Designing a nanobody against a bacterial VapC toxin

The target is a VapC family toxin from a bacterial type II toxin-antitoxin system, and the binder is a nanobody, a single antibody domain with the binding loops CDR1, CDR2 and CDR3.

Target sequence: MSLGLLLESHAALWRIAAPDRLSGPARRALAEPRTRLHVSVVTAWELEMKAARGKLPLPPTLWGRMVEAGITFLPVSMAHALLAARLPLHHRDPIDRMIVAQAMTEGLTLVTKDPAAVAYGLPVLW

Starting nanobody: QVQLQESGGGLVQPGGSLRLSCAASGTIISENLMGWYRQAPGKERELVASIFPNGRLNYAESVEGRFTISRDNVKNTLYLQMNSLKPEDTAMYYCRDNVTQSWGQGTQVTVSS

The predicted pose of the binder on its target:
């Protein structure tokens, strides 16, 4: 089974709009042809909400360019929702808990600059 | 309530082997990201190995090729097979359920001639 990555919201946006903000190891892993690339639909919801509020400029072609880059959008399943609900609620916001739960459930390496993600026991790439 | 109980630690010579066990209750380990961590004296607790619900394995670079994490879903028990042990593997070893963030009490592994 080839390596599977789940890009956290900033990493997903930077992959398309600002690749120089990615670390060297993240850029190399994201460029590897056999690596399976995922972005959660929760990230799309988060980024589009910020854009609708005028808080974040998004390129109008963002989502199409992610598809062209080989990114598969990961839907939220019942397994994701149930696992996310069992994570400690007082520690993280719901979007972060969902992305963590998806990575745990699907056996994915999380691509993120946030060092707090290591505390979940997930393999983290940056 | 989640309970994790480690066993199998001990004193072993360099190059030797040990198998650690973690008996779990109050949680279903096949559904959760389960891990082994270790803490050497004066150091922070560090991840050694983990196993995902889908069976994917992950290892710290320092133990890859020497340690093997596994589970028995019928017994609800997590294992760590440790081969080619080195003095730097000396630590207290802990089982963790990363979903519930529960820890076991730990089992001591000492590698000394």
């Amino acid at each position: 089974m080839s390596l599977g990555l789940l890009l956290e919201s900033h990493a997903a946006l930077w992959r398309i709009a600002a690749p120089d903000r990615l670390s060297g190891p993240a850029r190399r892993a994201l460029a590897e042809p056999r690596t399976r690339l995922h972005v959660s639909v929760v990230t799309a919801w988060e980024l589009e909400m910020k854009a609708a509020r005028g808080k974040l400029p998004l390129p109008p072609t963002l989502w199409g360019r992610m598809v062209e880059a080989g990114i598969t959008f990961l839907p939220v399943s019942m397994a994701h929702a149930l696992l996310a609900a069992r994570l400690p609620l007082h520690h993280r916001d719901p979007i972060d808990r969902m992305i963590v739960a998806q990575a745990m459930t699907e056996g994915l390496t999380l691509v993120t600059k946030d060092p707090a993600a290591v505390a979940y026991g997930l393999p983290v790439l940056w | 309530q989640v309970q994790l109980q480690e066993s199998g630690g001990g004193l072993v010579q360099p190059g030797g082997s040990l198998r650690l066990s973690c008996a779990a209750s109050g949680t279903i380990i096949s559904e959760n990201l389960m891990g082994w961590y270790r803490q050497a004296p004066g150091k922070e607790r560090e991840l050694v190995a983990s196993i995902f619900p889908n069976g994917r394995l992950n290892y710290a670079e320092s133990v890859e090729g020497r340690f093997t994490i596994s589970r028995d879903n019928v017994k609800n028990t997590l294992y760590l097979q440790m081969n080619s042990l080195k003095p730097e593997d000396t630590a207290m070893y802990y089982c963790r359920d990363n979903v519930t963030q529960s820890w076991g009490q730990g089992t001591q592994v000492t590698v000394s001639s």

Residues are numbered sequentially along each chain, not by an antibody scheme. The site on the target includes helical residues (Leu83, Arg86, Ala103 to Glu106, Ala119 and Tyr120), the strand residue Thr109, and loop residues (Leu3, Leu87, Pro88, Gly107, Leu108 and Gly121 to Pro123). All structures and effects described here are predictions from a structural model, plausible but not verified by measurement.

Each round makes one substitution in the template, meaning the best design so far, and compares the variant with it. The first template is the starting nanobody.

Round 1. Binder Val99, in CDR3, packs against target Leu83 and Arg86, and the substitution is Val99 to Glu. With Glu in place, the nanobody is predicted to bind much more loosely, so Val stays. The variant has no reliable pose to inspect. A nearby arginine might seem to invite an acid, but the valine probably occupies a nonpolar spot where a charge is costly to bury.

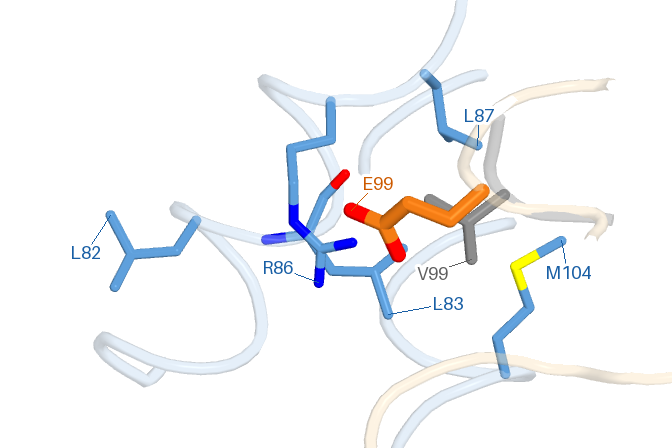
Val99 to Glu, laid onto the template's pose near target Leu83, Arg86 and Leu87, with the old side chain gray, the new one orange and the target's residues blue. Here and below, any dashes link polar atoms that lie close in one sampled model; the discussion ignores those that don't recur across predictions.

Round 2. The same valine, resting on target Leu83 and Arg86, is shortened: Val99 to Ala. The predicted effect on binding is a loss, and the template stands. Alanine only grazes target Leu83, Arg86, Leu87 and Pro88, and binder Phe52 loses its packing on target Leu122. A lone methyl group seems too small to fill the space.

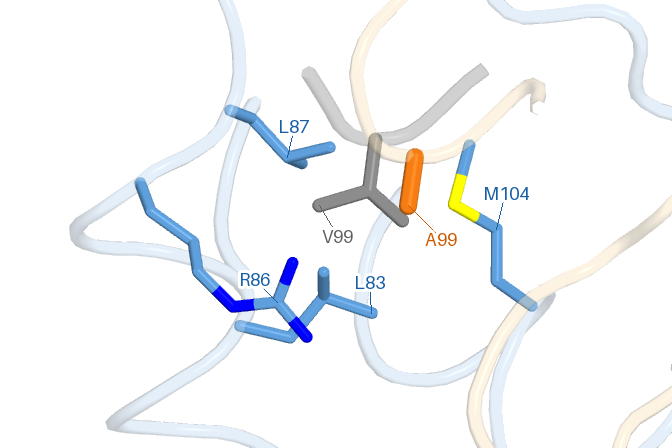
Val99 to Ala, with target Leu83, Arg86, Leu87 and Met104.

Round 3. Val99 to Thr again alters the binder's contact with target Leu83 and Arg86. The complex is likely looser than with the template, which is kept. No dependable pose emerges. Threonine has nearly the shape of valine, with a hydroxyl replacing a methyl, so polarity is the probable cause.

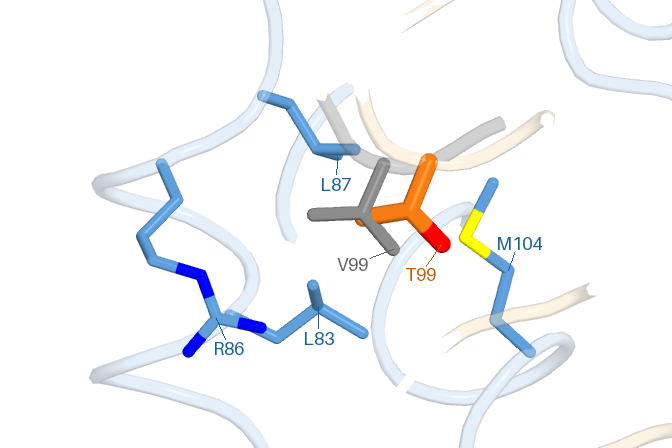
Val99 to Thr, with target Leu83, Arg86, Leu87 and Met104.

Round 4. Binder Arg56, in CDR2, packs on target Gly107 and hydrogen bonds to its backbone and to target Thr109. Once Arg56 to Asn is made, the nanobody is expected to bind more loosely, so Arg remains. Asparagine preserves the Gly107 contacts but not the bond to Thr109. The shorter reach or the missing positive charge may account for the loss.

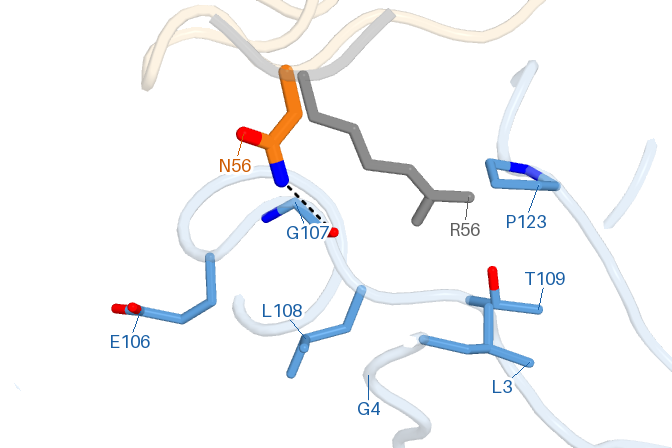
Arg56 to Asn, with target residues including Glu106, Gly107 and Thr109.

Round 5. Binder Asn54, also in CDR2, hydrogen bonds to the backbone of target Glu106. For Asn54 to His, the prediction is a large loss of binding, and the substitution is dropped. The model cannot place this variant with confidence. One possibility is that the rigid ring is too bulky so close to the target's backbone.

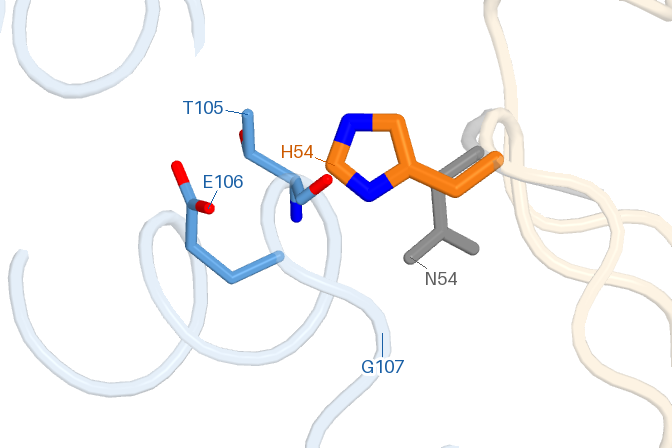
Asn54 to His, with target Thr105, Glu106 and Gly107.

Round 6. Binder Glu31, in CDR1, only brushes target Leu83 and Arg86, and the substitution is Glu31 to Asp. The modelled complex is about as tight as the template's, and Glu is retained. Aspartate makes the same faint contacts. With the negative charge preserved, the exact length of the side chain appears to matter little.

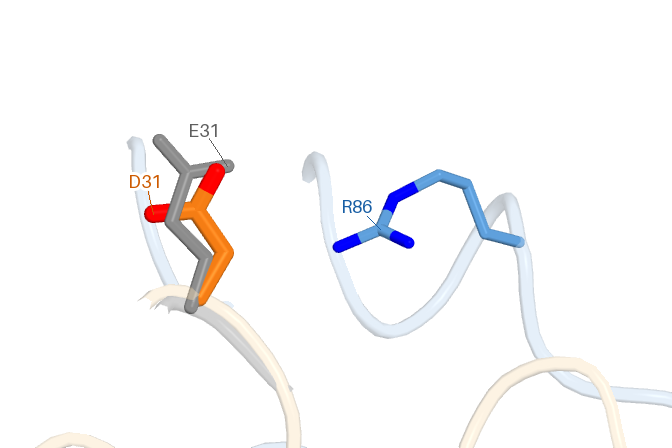
Glu31 to Asp, with target Arg86.

Round 7. Binder Asn58, in CDR2, lies against target Pro123. With Asn58 to Met, the nanobody is predicted to bind more tightly, and this variant becomes the template. Methionine packs on the same proline, although binder Phe52 gives up its packing on target Leu122. The proline ring is nonpolar and has no hydrogen bond to donate, so a flexible hydrophobic chain probably suits it better than an amide does.

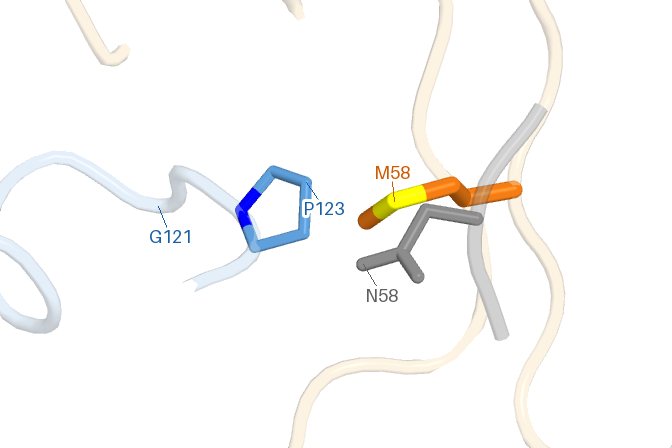
Asn58 to Met, with target Gly121 and Pro123.

Round 8. Binder Asn32, in CDR1, hydrogen bonds to target Arg86, and the substitution is Asn32 to Leu. The computed result is a loss of binding, so the template is unchanged. Leucine makes only glancing contact with the arginine, while binder Gln101 gains a hydrogen bond to the backbone of target Ala119. That bond apparently does not make up for depriving Arg86 of a small polar partner.

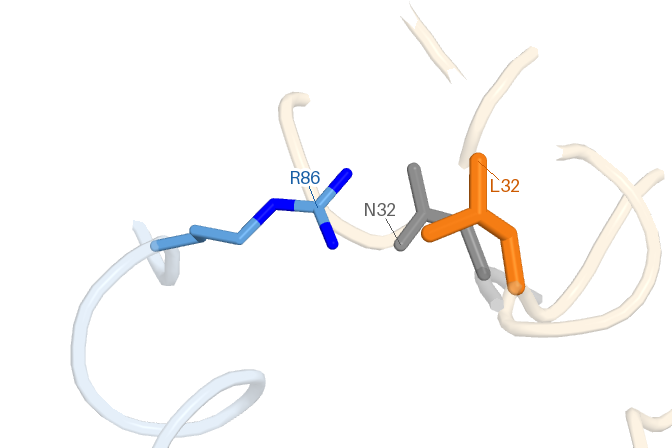
Asn32 to Leu, with target Arg86.

Round 9. Binder Gln101, in CDR3, packs on target Pro88. The complex bearing Gln101 to Arg is likely looser than the template's, and Gln stays. Arginine still rests on Pro88, and binder Val99 adds packing on target Met104, so the contacts do not explain the decline. An added positive charge may be unwelcome on the part of the target that carries Arg86.

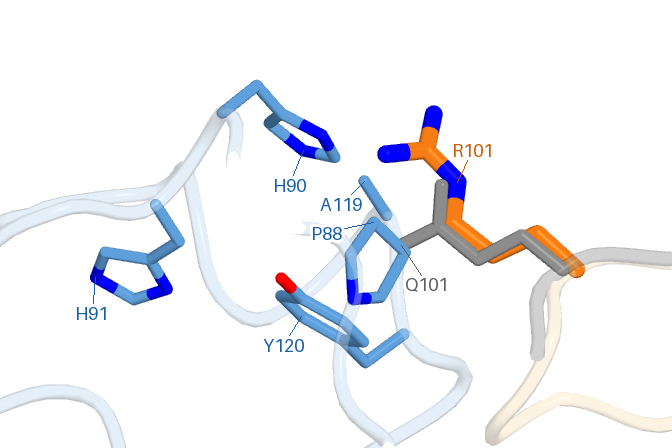
Gln101 to Arg, with target residues including Pro88, Ala119 and Tyr120.

Round 10. Binder Asn98, in CDR3, packs against target Tyr120. Once Asn98 to Ser is introduced, predicted binding is much weaker, and the variant is set aside. Serine hydrogen bonds to the backbone of Tyr120 but no longer packs on that residue. The snug fit of the larger asparagine seems to be worth more than the new bond.

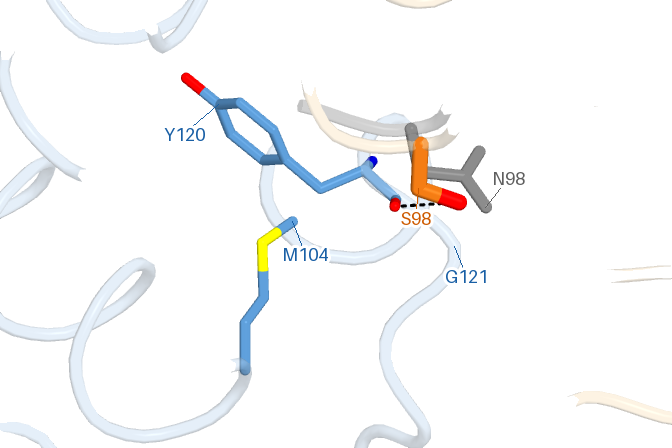
Asn98 to Ser, with target Met104, Tyr120 and Gly121.

Round 11. Binder Asn32, still hydrogen bonded to target Arg86, now undergoes Asn32 to Asp. The prediction is a gain in binding, and the new template carries both Asp32 and Met58. The hydrogen bond becomes a salt bridge. Aspartate is almost identical to asparagine in shape, so it probably adds charge attraction without disturbing the fit.

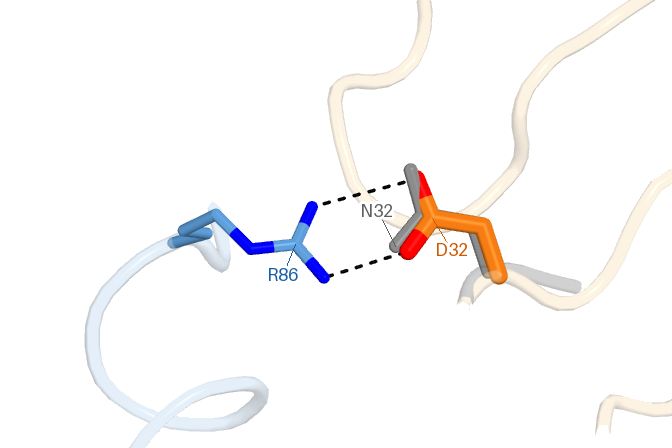
Asn32 to Asp, with target Arg86.

Round 12. In this template, binder Val99 packs on target Leu83, Arg86 and Leu87. With Val99 to Leu, the complex is likely far looser, so Val is kept. Leucine packs on the same residues, and elsewhere binder Thr27 gains a hydrogen bond to target Arg86 and binder Leu33 packs on target Gly121. These contacts give no reason for a loss. Taken with Ala and Thr, the result suggests a spot that needs valine's size and shape as well as its nonpolar character.

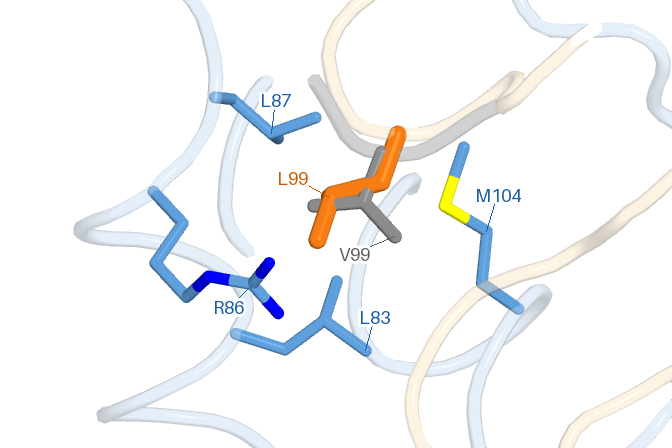
Val99 to Leu, with target Leu83, Arg86, Leu87 and Met104.

Round 13. Binder Glu31 sits at the fringe of target Leu83 and Arg86, and the substitution is Glu31 to Leu. The nanobody is now expected to bind much more loosely, and the template holds. No trustworthy pose is found, and such light contacts cannot explain so large an effect. Since Asp is tolerated, a negative charge near Arg86 may be helping from a distance.

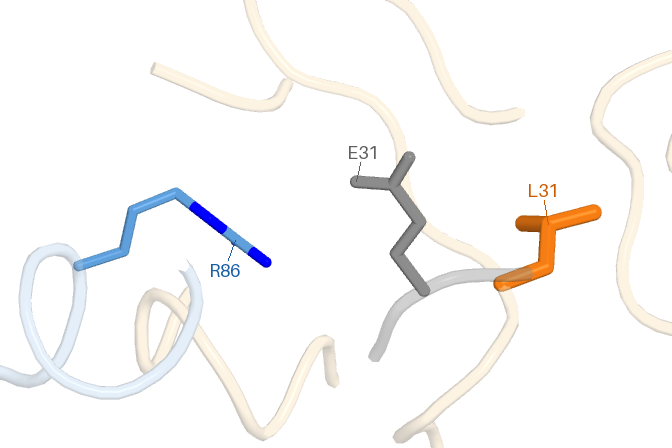
Glu31 to Leu, laid onto the template's pose near target Arg86.

Round 14. Asn54 to Thr replaces the binder side chain that hydrogen bonds to the backbone of target Glu106. The computed effect on binding is essentially no change, and Asn remains in the template. Threonine packs on Glu106 in place of the hydrogen bond. That bond therefore looks replaceable, which points to bulk as the trouble with histidine in round 5.

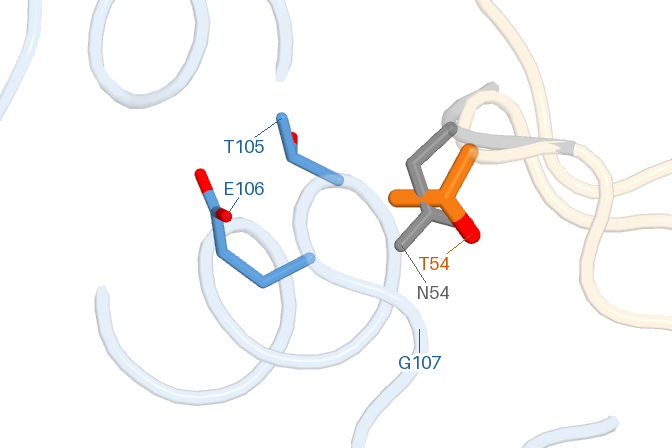
Asn54 to Thr, with target Thr105, Glu106 and Gly107.

Round 15. Binder Asp32 forms the salt bridge with target Arg86. The complex bearing Asp32 to Tyr is likely much looser than the template's, so Asp stays. Tyrosine both hydrogen bonds to Arg86 and packs on it, but it is large and neutral. Across the side chains tried here, a compact acid seems to serve the arginine best.

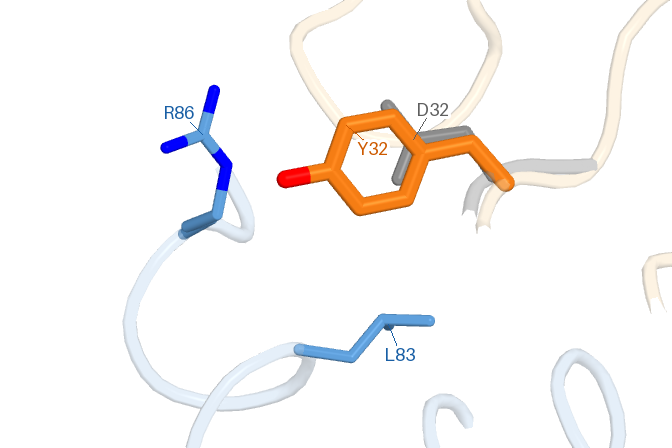
Asp32 to Tyr, with target Leu83 and Arg86.

Round 16. Val99 to Glu is tried again, now on a template where the binder's valine contacts target Leu83, Arg86 and Leu87. Once it is made, the nanobody is predicted to bind far more loosely, and Val is retained. As in round 1, there is no reliable pose. Asp32 and Met58 apparently do not offset a charge placed against the target's leucines.

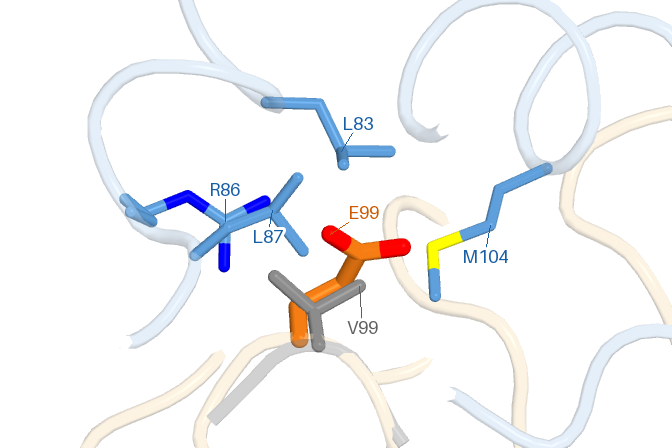
Val99 to Glu, laid onto the template's pose near target Leu83, Arg86 and Leu87.

Round 17. Binder Glu31, in light contact with target Leu83 and Arg86, undergoes Glu31 to Ile. The predicted outcome is a large loss of binding, leaving the template as it is. The model again settles on no convincing pose. Isoleucine and leucine branch differently yet fare alike, which suggests that the problem is trading an acid for a hydrophobic group.

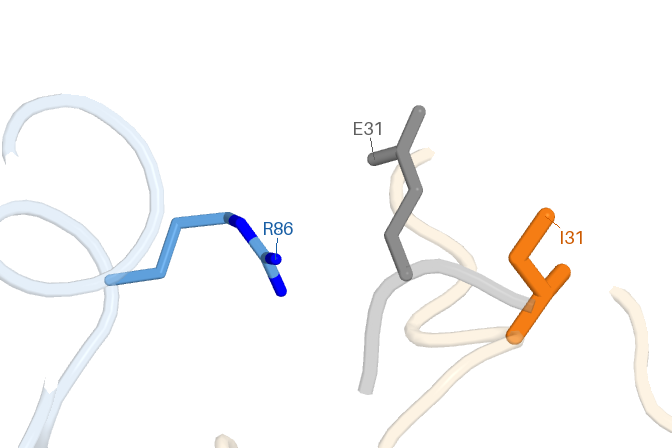
Glu31 to Ile, laid onto the template's pose near target Arg86.

The best design overall is the template from round 11, which carries Asn58 to Met and Asn32 to Asp. It is predicted to bind much better than the starting nanobody, although its modelled interface is only moderately confident.

Final nanobody: QVQLQESGGGLVQPGGSLRLSCAASGTIISEDLMGWYRQAPGKERELVASIFPNGRLMYAESVEGRFTISRDNVKNTLYLQMNSLKPEDTAMYYCRDNVTQSWGQGTQVTVSS

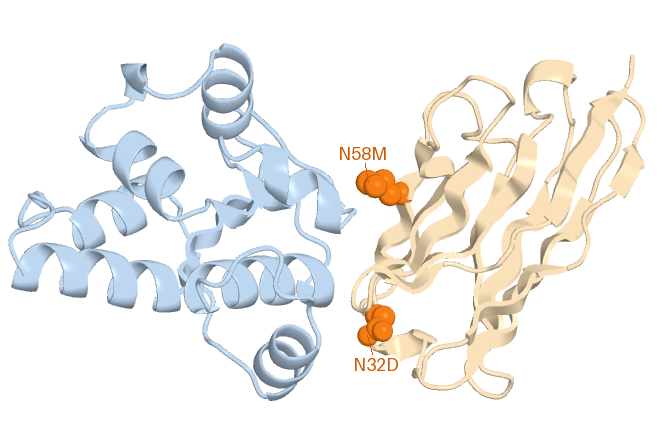
The whole final complex, with the target pale blue, the binder pale orange and the substituted side chains, Asp32 and Met58, as orange spheres.

What, then, does this target want from a binder? Around target Arg86, the predictions favor negative charge: Asp at binder position 32 for the salt bridge, and Glu or Asp at 31. Against target Leu83 and Leu87 they favor the compact, nonpolar Val99. Target Pro123 is best served by the hydrophobic Met58, Tyr120 by Asn98, and Pro88 by the neutral Gln101.

Along target Glu106 and Gly107, the predictions favor a small side chain at binder position 54, Asn or Thr, and Arg at 56, although its bond to target Thr109 is absent from the final model. Binder Leu33, Phe52 and Pro53 pack on target Met104 and its neighbors, and binder Arg96 hydrogen bonds to the backbone of target Ala119, but these positions are untested.

In the binder, the predictions argue against Leu or Ile at 31, Leu or Tyr at 32, His at 54, Asn at 56, Ser at 98 and Arg at 101. Above all, they favor leaving Val99 alone, since the smaller, larger, polar and charged replacements tried there are all expected to weaken binding.